Researcher: The target is a DUF6894 family protein from Roseovarius, possibly a single domain of it: MAHFYFDVNDGRKRSVDDYGVTYNIKDEAKQAAMRELSLIIRDDLPDGERANYVVTVRDETSTPIYVVMAAVMGESLLEYT

The starting nanobody, numbered sequentially along its chain, is: QVQLVESGGGPVEAGGSLRLSCAASGRDVSSVNIAWFRQAPGKEREFLSVLYGDGDAISIADSVKGRFTMSRDPAKITVYLQMNGLKPEDTAVYYCAASQRLLFFLRDRYEEYYDWGQGTQVTVSS

Modelled complex:
Amino acid sequence: MAHFYFDVNDGRKRSVDDYGVTYNIKDEAKQAAMRELSLIIRDDLPDGERANYVVTVRDETSTPIYVVMAAVMGESLLEYT
Amino acid sequence: QVQLVESGGGPVEAGGSLRLSCAASGRDVSSVNIAWFRQAPGKEREFLSVLYGDGDAISIADSVKGRFTMSRDPAKITVYLQMNGLKPEDTAVYYCAASQRLLFFLRDRYEEYYDWGQGTQVTVSS
Repeated sequence: MAHFYFDVNDGRKRSVDDYGVTYNIKDEAKQAAMRELSLIIRDDLPDGERANYVVTVRDETSTPIYVVMAAVMGESLLEYT
Repeated sequence: QVQLVESGGGPVEAGGSLRLSCAASGRDVSSVNIAWFRQAPGKEREFLSVLYGDGDAISIADSVKGRFTMSRDPAKITVYLQMNGLKPEDTAVYYCAASQRLLFFLRDRYEEYYDWGQGTQVTVSS
């Protein structure tokens, strides 16, 4: 079993994970970070603004070991009359 | 929609143990996230633990870490909270709650859980 912490920065607020998540195998933490990022984007759906999201994985000693980032930007390609 | 029924509460001596059960039924019950909260008299609901539905990963609050453990039966329809080393301050109504989609950084917020059981009383005497 392995224990990891998932910190989030969504460009407006930084959330430090004080609970962590316990997994049966170590490699699940990277996929979990990617999934957390996708859910944040899904729930935060951009309003035509640029948004930057960062999920940082820390191990049991609070050492950062993995980071996943995303930028979401929308731009109109057509003019409407 | 998930229906939840807690059981296993009751009086117990300090230092004792109890195992609470949360029987879940409804649509998509095997993939839902199930958490335990408790509410002591005059206090707000306190997050204890959550079992995530998509891989049986667990988060547990520091206040009960090492004393409380969470598990699920192989059929994934009953979730347990094993409580050891009980103290009088553990006296509360214990609730299980469910959420379909749960962000890690929101796991301790009761507003993120939409299906709740009625609760089971745990009373720890000295």

Modeller: All structures and outcomes here are computed predictions, with no binding measurements behind them.

Researcher: What happens with R101G, F105S and R107L in the binder's CDR3?

Modeller: Predicted affinity decreases sharply, and the binder cannot be placed reliably. Originally, Arg101 lies against the target's like-charged Arg42, and Phe105 touches target Ser15 and Ile40. Arg107 forms a salt bridge with target Asp17, rests on Tyr19 and hydrogen bonds to the Gly20 backbone. Leucine cannot supply those polar links, which may contribute.

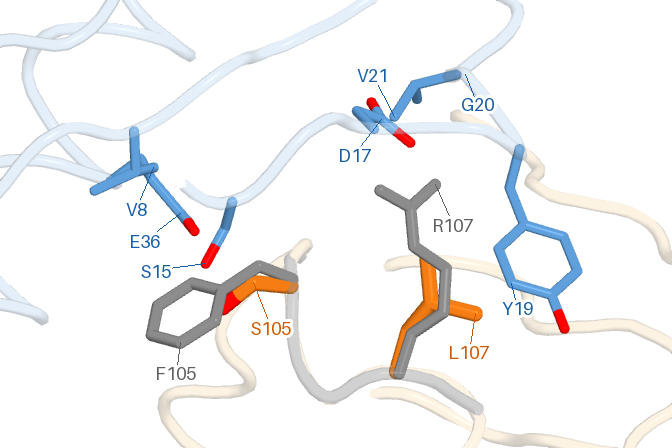
R107L and F105S near target Asp17, Tyr19 and Glu36, with old side chains gray, new ones orange and target residues blue. Here and below, any dashes link polar atoms that lie close in one sampled model; the description keeps to bonds found in a majority of the models.

Researcher: How about S59G in CDR2, with F104S and D108P in CDR3?

Modeller: The calculation strongly disfavors them and gives no dependable complex. Glycine lacks the hydroxyl through which Ser59 bonds to the target's Gly20 backbone, and proline cannot replace Asp108's hydrogen bond to target Tyr19. Serine is also much smaller than Phe104, which nestles against target Phe6, Val21, Ala32 and Glu36.

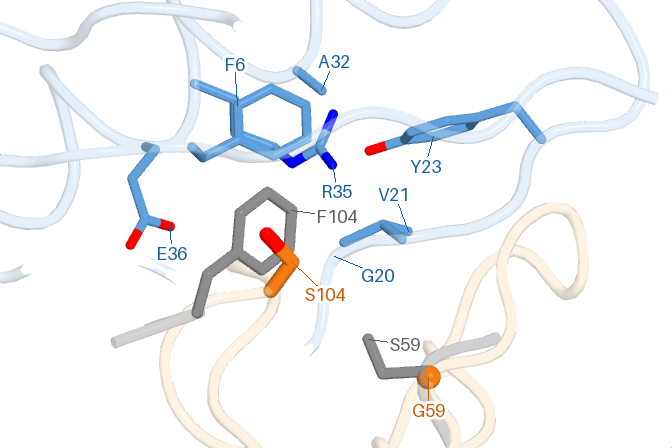
F104S and S59G, laid onto the earlier pose, near target Phe6, Gly20 and Glu36.

Researcher: And S59P, R101Y and L103Y?

Modeller: These are expected to reduce affinity greatly. The binder loses the Ser59 hydroxyl, and bulky rings replace Arg101 and Leu103, the latter lying along the target's helical Glu36, Leu39 and Ile40. Crowding is conceivable, but the placement is too uncertain to tell.

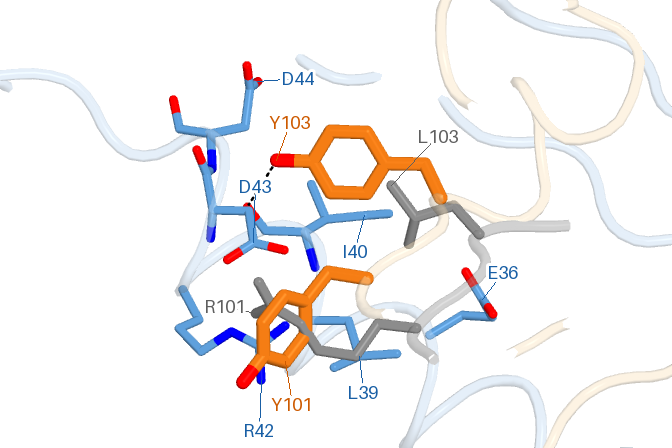
L103Y and R101Y beside target Leu39, Ile40 and Arg42.

Researcher: What about D54Q and S59P in CDR2, plus D108E?

Modeller: Predicted affinity falls steeply, with no trustworthy binding mode. Neutral glutamine cannot keep Asp54's salt bridge to target Arg35, and proline removes Ser59's hydrogen bond. Glu108 retains the charge but lengthens a side chain that meets target Tyr19. Any of these could matter.

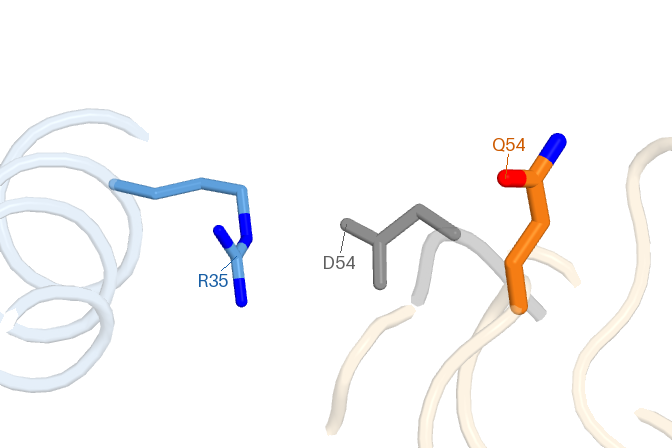
D54Q, laid onto the earlier pose, beside target Arg35.

Researcher: Suppose the candidate carries S59D, R101S and L103F.

Modeller: It is heavily disfavored by the calculation, and its position is unresolved. Ser101 removes a positive charge near target Arg42, which should help in principle. However, Phe103 adds bulk beside the target's helix, and Asp59 cannot normally donate a hydrogen bond as serine can.

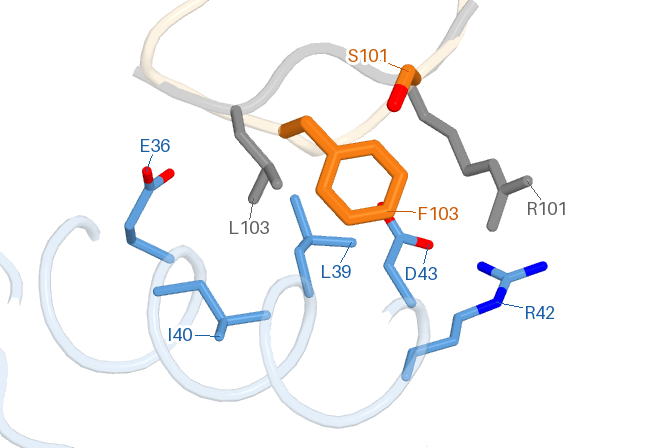
L103F and R101S, laid onto the earlier pose, near target Leu39, Ile40 and Arg42.

Researcher: What do S59V, L103M and F104K do?

Modeller: A large decrease in affinity is predicted, without a reliable arrangement to inspect. Met103 stays hydrophobic, but Val59 has no hydroxyl for target Gly20. Lys104 brings a charge to where phenylalanine meets the target's nonpolar Phe6 and Val21, which could be costly.

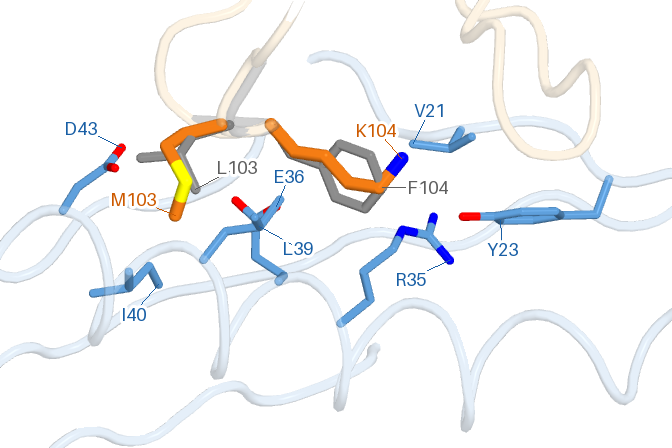
F104K and L103M, laid onto the earlier pose, near target Val21, Glu36 and Leu39.

Researcher: And three glutamates, S59E, L103E and R107E?

Modeller: They are expected to reduce affinity severely, and the complex is poorly defined. Repulsion is plausible: Glu107 reverses the charge that pairs with target Asp17, while Glu103 replaces a leucine beside target Glu36. The Ser59 hydroxyl is missing too.

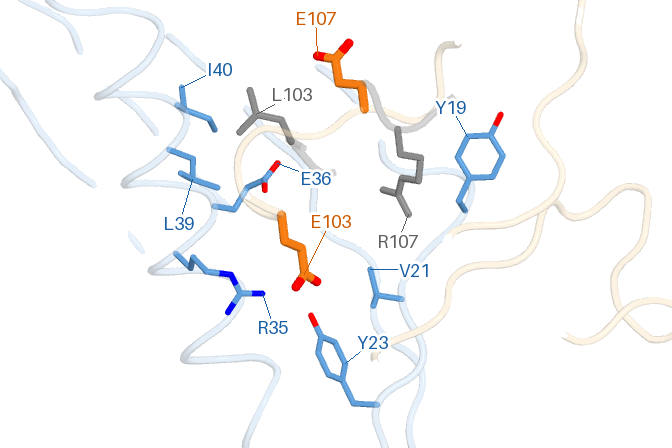
L103E and R107E, laid onto the earlier pose, near target Tyr19, Glu36 and Leu39.

Researcher: How do S59R, F104N and F105M fare?

Modeller: The calculation disfavors them by a wide margin and finds no convincing fit, so the starting nanobody remains the best design so far. A long arginine replaces the compact Ser59 at target Gly20, and both CDR3 phenylalanines go. Polar Asn104 may be a poor match for target Phe6 and Val21.

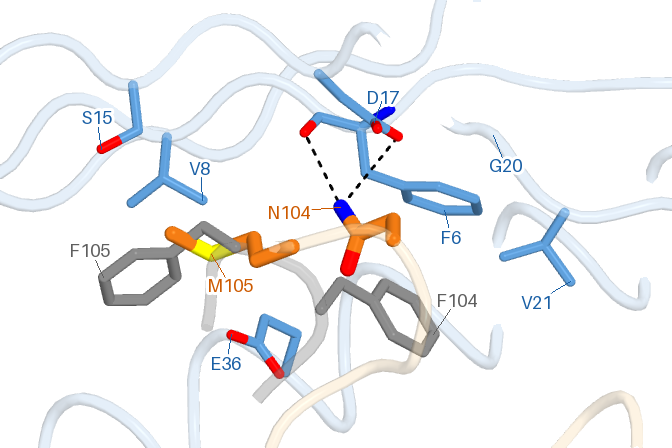
F104N and F105M near target Phe6, Val8 and Glu36.

Researcher: What about D54E and A57G in CDR2, with F104I?

Modeller: Predicted affinity increases, and all three carry forward. Ile104 keeps its contact with target Phe6 and Glu36, including a backbone hydrogen bond to the latter, but leaves Val21 and Ala32. The neighboring Phe105 gains contact with target Val8 and its own backbone bond to Glu36, so the loop may sit better. Glu54 trades the salt bridge with target Arg35 for packing and a backbone hydrogen bond, while Gly57 only grazes target Tyr23, where alanine rested. No single swap can be credited.

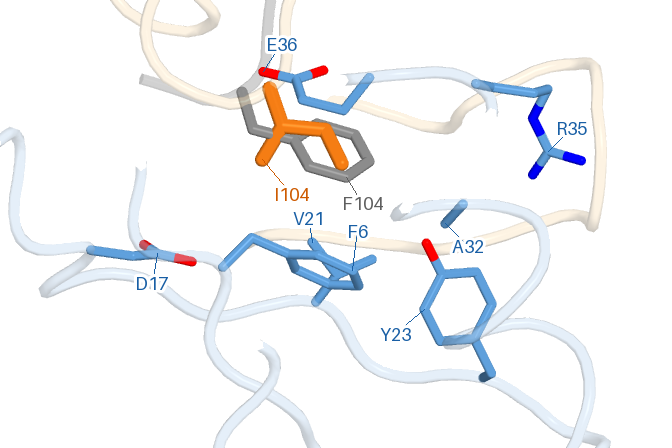
F104I among target Phe6, Val21, Ala32 and Glu36.

Researcher: On that design, what comes of V32Y in CDR1, R101E and L103P?

Modeller: This candidate is favored by the calculation and becomes the best design so far. Glu101 turns a like-charge encounter with target Arg42 into a salt bridge and touches Leu39, a plausible source of the gain. Pro103 keeps only target Leu39 among leucine's partners, though its ring might steady the loop. Binder position 32 makes no lasting target contact before or after.

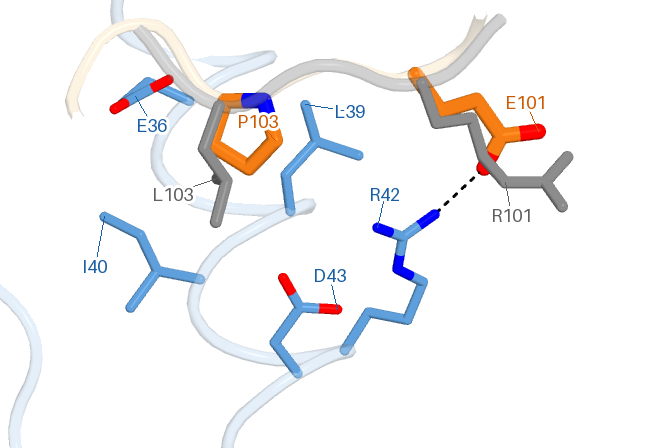
L103P and R101E beside target Leu39 and Arg42.

Researcher: And L102F, R107Y and D108L in CDR3?

Modeller: Predicted affinity decreases markedly. Tyr107 and Leu108 still lean on target Tyr19, but the salt bridge to Asp17 and the hydrogen bonds to Gly20 and Tyr19 disappear. The binder's framework Phe47 also loses Tyr19. Phe102, like leucine, merely brushes target Leu39, and Pro103 picks up Ile40. Packing alone apparently cannot replace the polar links to this target loop.

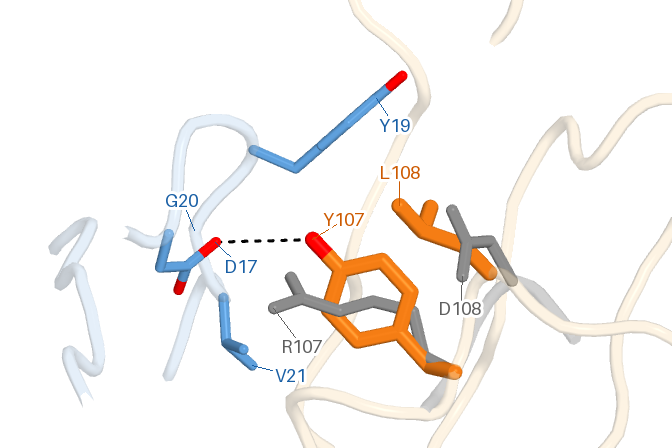
R107Y and D108L near target Asp17, Tyr19 and Gly20.

Researcher: What if G55W in CDR2 accompanies P103N and F105Y?

Modeller: The combination is expected to reduce affinity. Where glycine hardly reaches the target, Trp55 spreads over Tyr23, Glu28, Gln31, Ala32 and Arg35, hydrogen bonding to Gln31. Asn103 adds contact with target Glu36 and a hydrogen bond to Asp43, and Tyr105 adds target Ser15. These gains do not explain the result, but they show that a larger interface need not be favored.

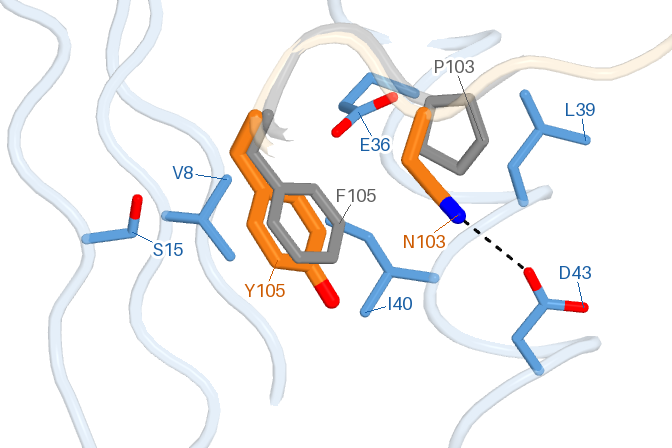
F105Y and P103N near target Ser15, Glu36 and Asp43.

Researcher: How about S59R, E101Q and P103L?

Modeller: The calculation strongly disfavors this candidate, leaving its orientation uncertain. Leu103 restores the starting residue beside target Leu39, Gln101 gives up the charge that pairs with target Arg42, and Arg59 removes the hydroxyl bonded to target Gly20. Their separate effects are unknown.

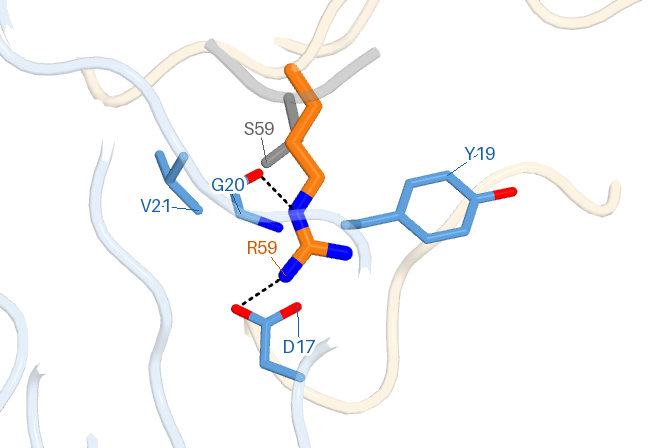
S59R near target Asp17, Tyr19 and Gly20.

Researcher: And S59A, I104R and F105Y?

Modeller: Predicted affinity drops substantially. Arg104 retains isoleucine's contacts and adds a salt bridge to target Glu36, a hydrogen bond to Tyr23 and contact with Ala32, while Tyr105 reaches target Ser15. Ala59, though, loses the hydrogen bond to target Gly20. That loss, or the cost of burying arginine beside target Phe6, may outweigh the additions.

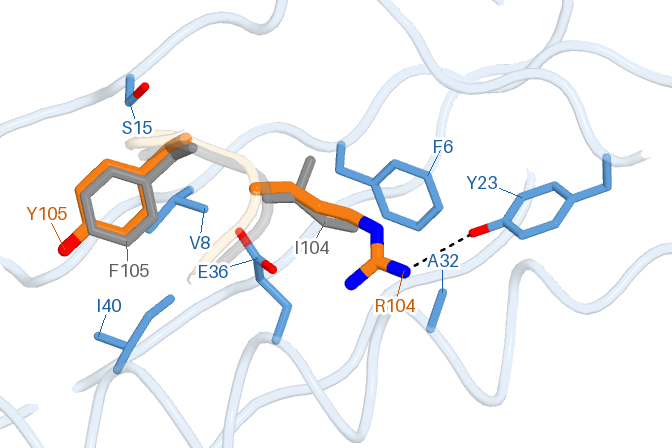
I104R and F105Y near target Phe6, Tyr23 and Glu36.

Researcher: What is the effect of E54L, S59I and E101W?

Modeller: They are expected to reduce affinity greatly, and no credible placement emerges. Hydrophobic side chains replace the binder's polar ones facing target Arg35, Gly20 and Arg42. Ile59 cannot make serine's hydrogen bond, nor Trp101 glutamate's salt bridge, which probably contributes.

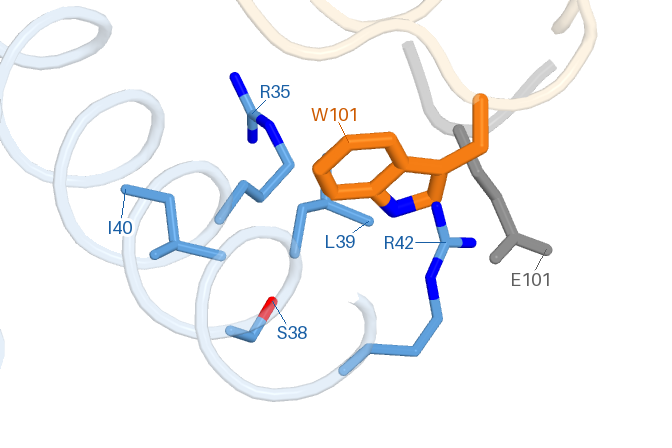
E101W, laid onto the earlier pose, near target Leu39 and Arg42.

Researcher: What about Y52F in CDR2, with F105S and E112R in CDR3?

Modeller: These are expected to enhance affinity, giving a new best design so far. Arg112 forms a salt bridge with target Asp43, where glutamate had no stable partner. Ser105 gives up target Val8 and Ile40 but keeps its backbone bond to Glu36 and adds a side-chain hydrogen bond there. Phe52 touches target Val21 as tyrosine did, and Ile104 now reaches it too. F105S also appeared in an earlier disfavored candidate, so its effect seems to depend on context, or was masked by the other swaps.

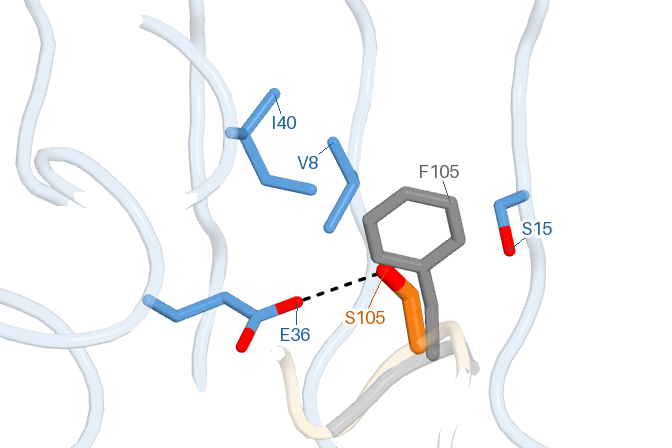
F105S near target Val8, Glu36 and Ile40.

Researcher: From there, how do E101Y, S105I and R107F fare?

Modeller: Predicted affinity decreases steeply. Tyr101 lies against target Leu39 and Arg42 without a salt bridge. Ile105 covers target Val8, Ser15 and Ile40 but forfeits the side-chain bond to Glu36. Phe107 keeps target Tyr19 while losing Asp17 and Gly20. Nonpolar contact again seems a poor substitute for matched polar groups.

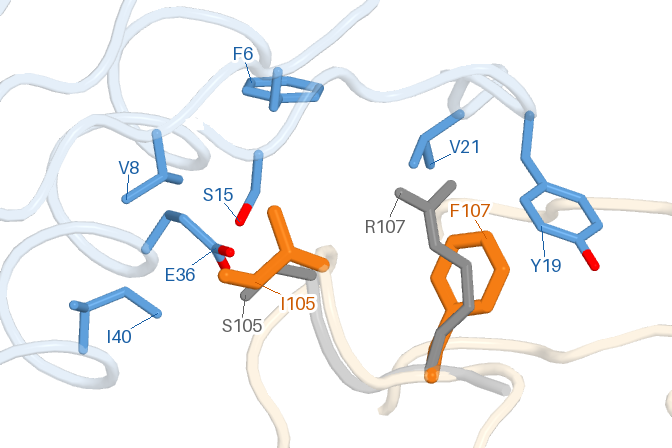
S105I and R107F near target Val8, Tyr19 and Glu36.

Researcher: And F52K, P103D and I104L?

Modeller: They are strongly disfavored by the calculation. Leu104 preserves isoleucine's contacts, and Lys52 exchanges target Val21 for a salt bridge with Glu36. Asp103 touches target Leu39 and Ile40 but sits near the acidic Glu36 and Asp43, and the binder's Ser105 loses both hydrogen bonds to Glu36. Repulsion and that disrupted bonding are likely contributors.

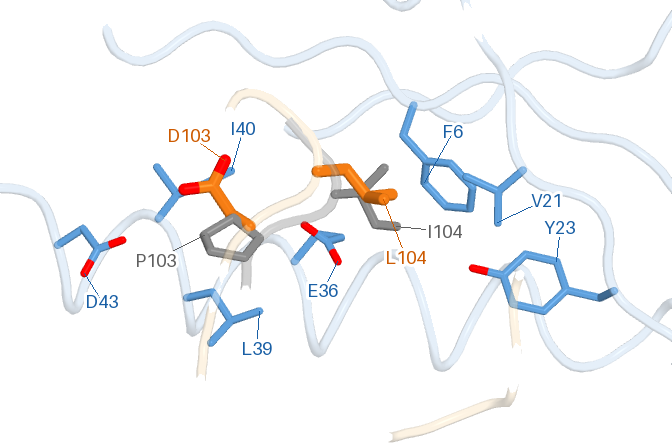
I104L and P103D near target Phe6, Glu36 and Asp43.

Researcher: Which design comes out best overall?

Modeller: The one carrying V32Y, Y52F, D54E, A57G, R101E, L103P, F104I, F105S and E112R. Its interface is confidently modelled, and its predicted affinity is far above the starting nanobody's: QVQLVESGGGPVEAGGSLRLSCAASGRDVSSYNIAWFRQAPGKEREFLSVLFGEGDGISIADSVKGRFTMSRDPAKITVYLQMNGLKPEDTAVYYCAASQELPISLRDRYERYYDWGQGTQVTVSS

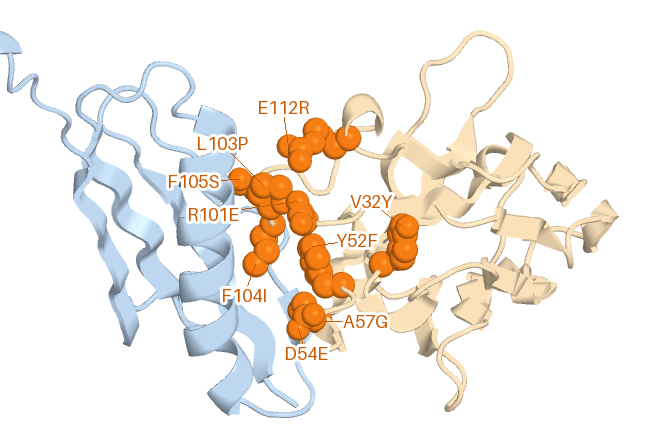
The whole final complex, with the target pale blue, the binder pale orange and side chains that differ from the start as orange spheres.

Researcher: So what does this target want from a binder?

Modeller: Along the target's helix, the predictions favor complementary charges: binder Glu101 for Arg42 and Arg112 for Asp43. They also favor compact Pro103 against target Leu39, hydrophobic Ile104 against Phe6 and Val21, and hydrogen bonds to Glu36 from the backbone at 104 and 105 and the Ser105 hydroxyl. Binder Phe52 covers target Val21, and Glu54 meets Arg35.

At the target's loop and adjoining strand, they favor keeping Arg107 for Asp17 and Gly20, Asp108 and Phe47 for Tyr19, Ser59 for Gly20, and Ile58's backbone pairing with Thr22. Every candidate replacing Ser59, Arg107 or Asp108 is disfavored.

The predictions argue against acids at binder position 103, polar or charged side chains at 104, and trading salt bridges or hydrogen bonds for hydrophobic bulk. Because the swaps always come in groups, each preference remains an inference.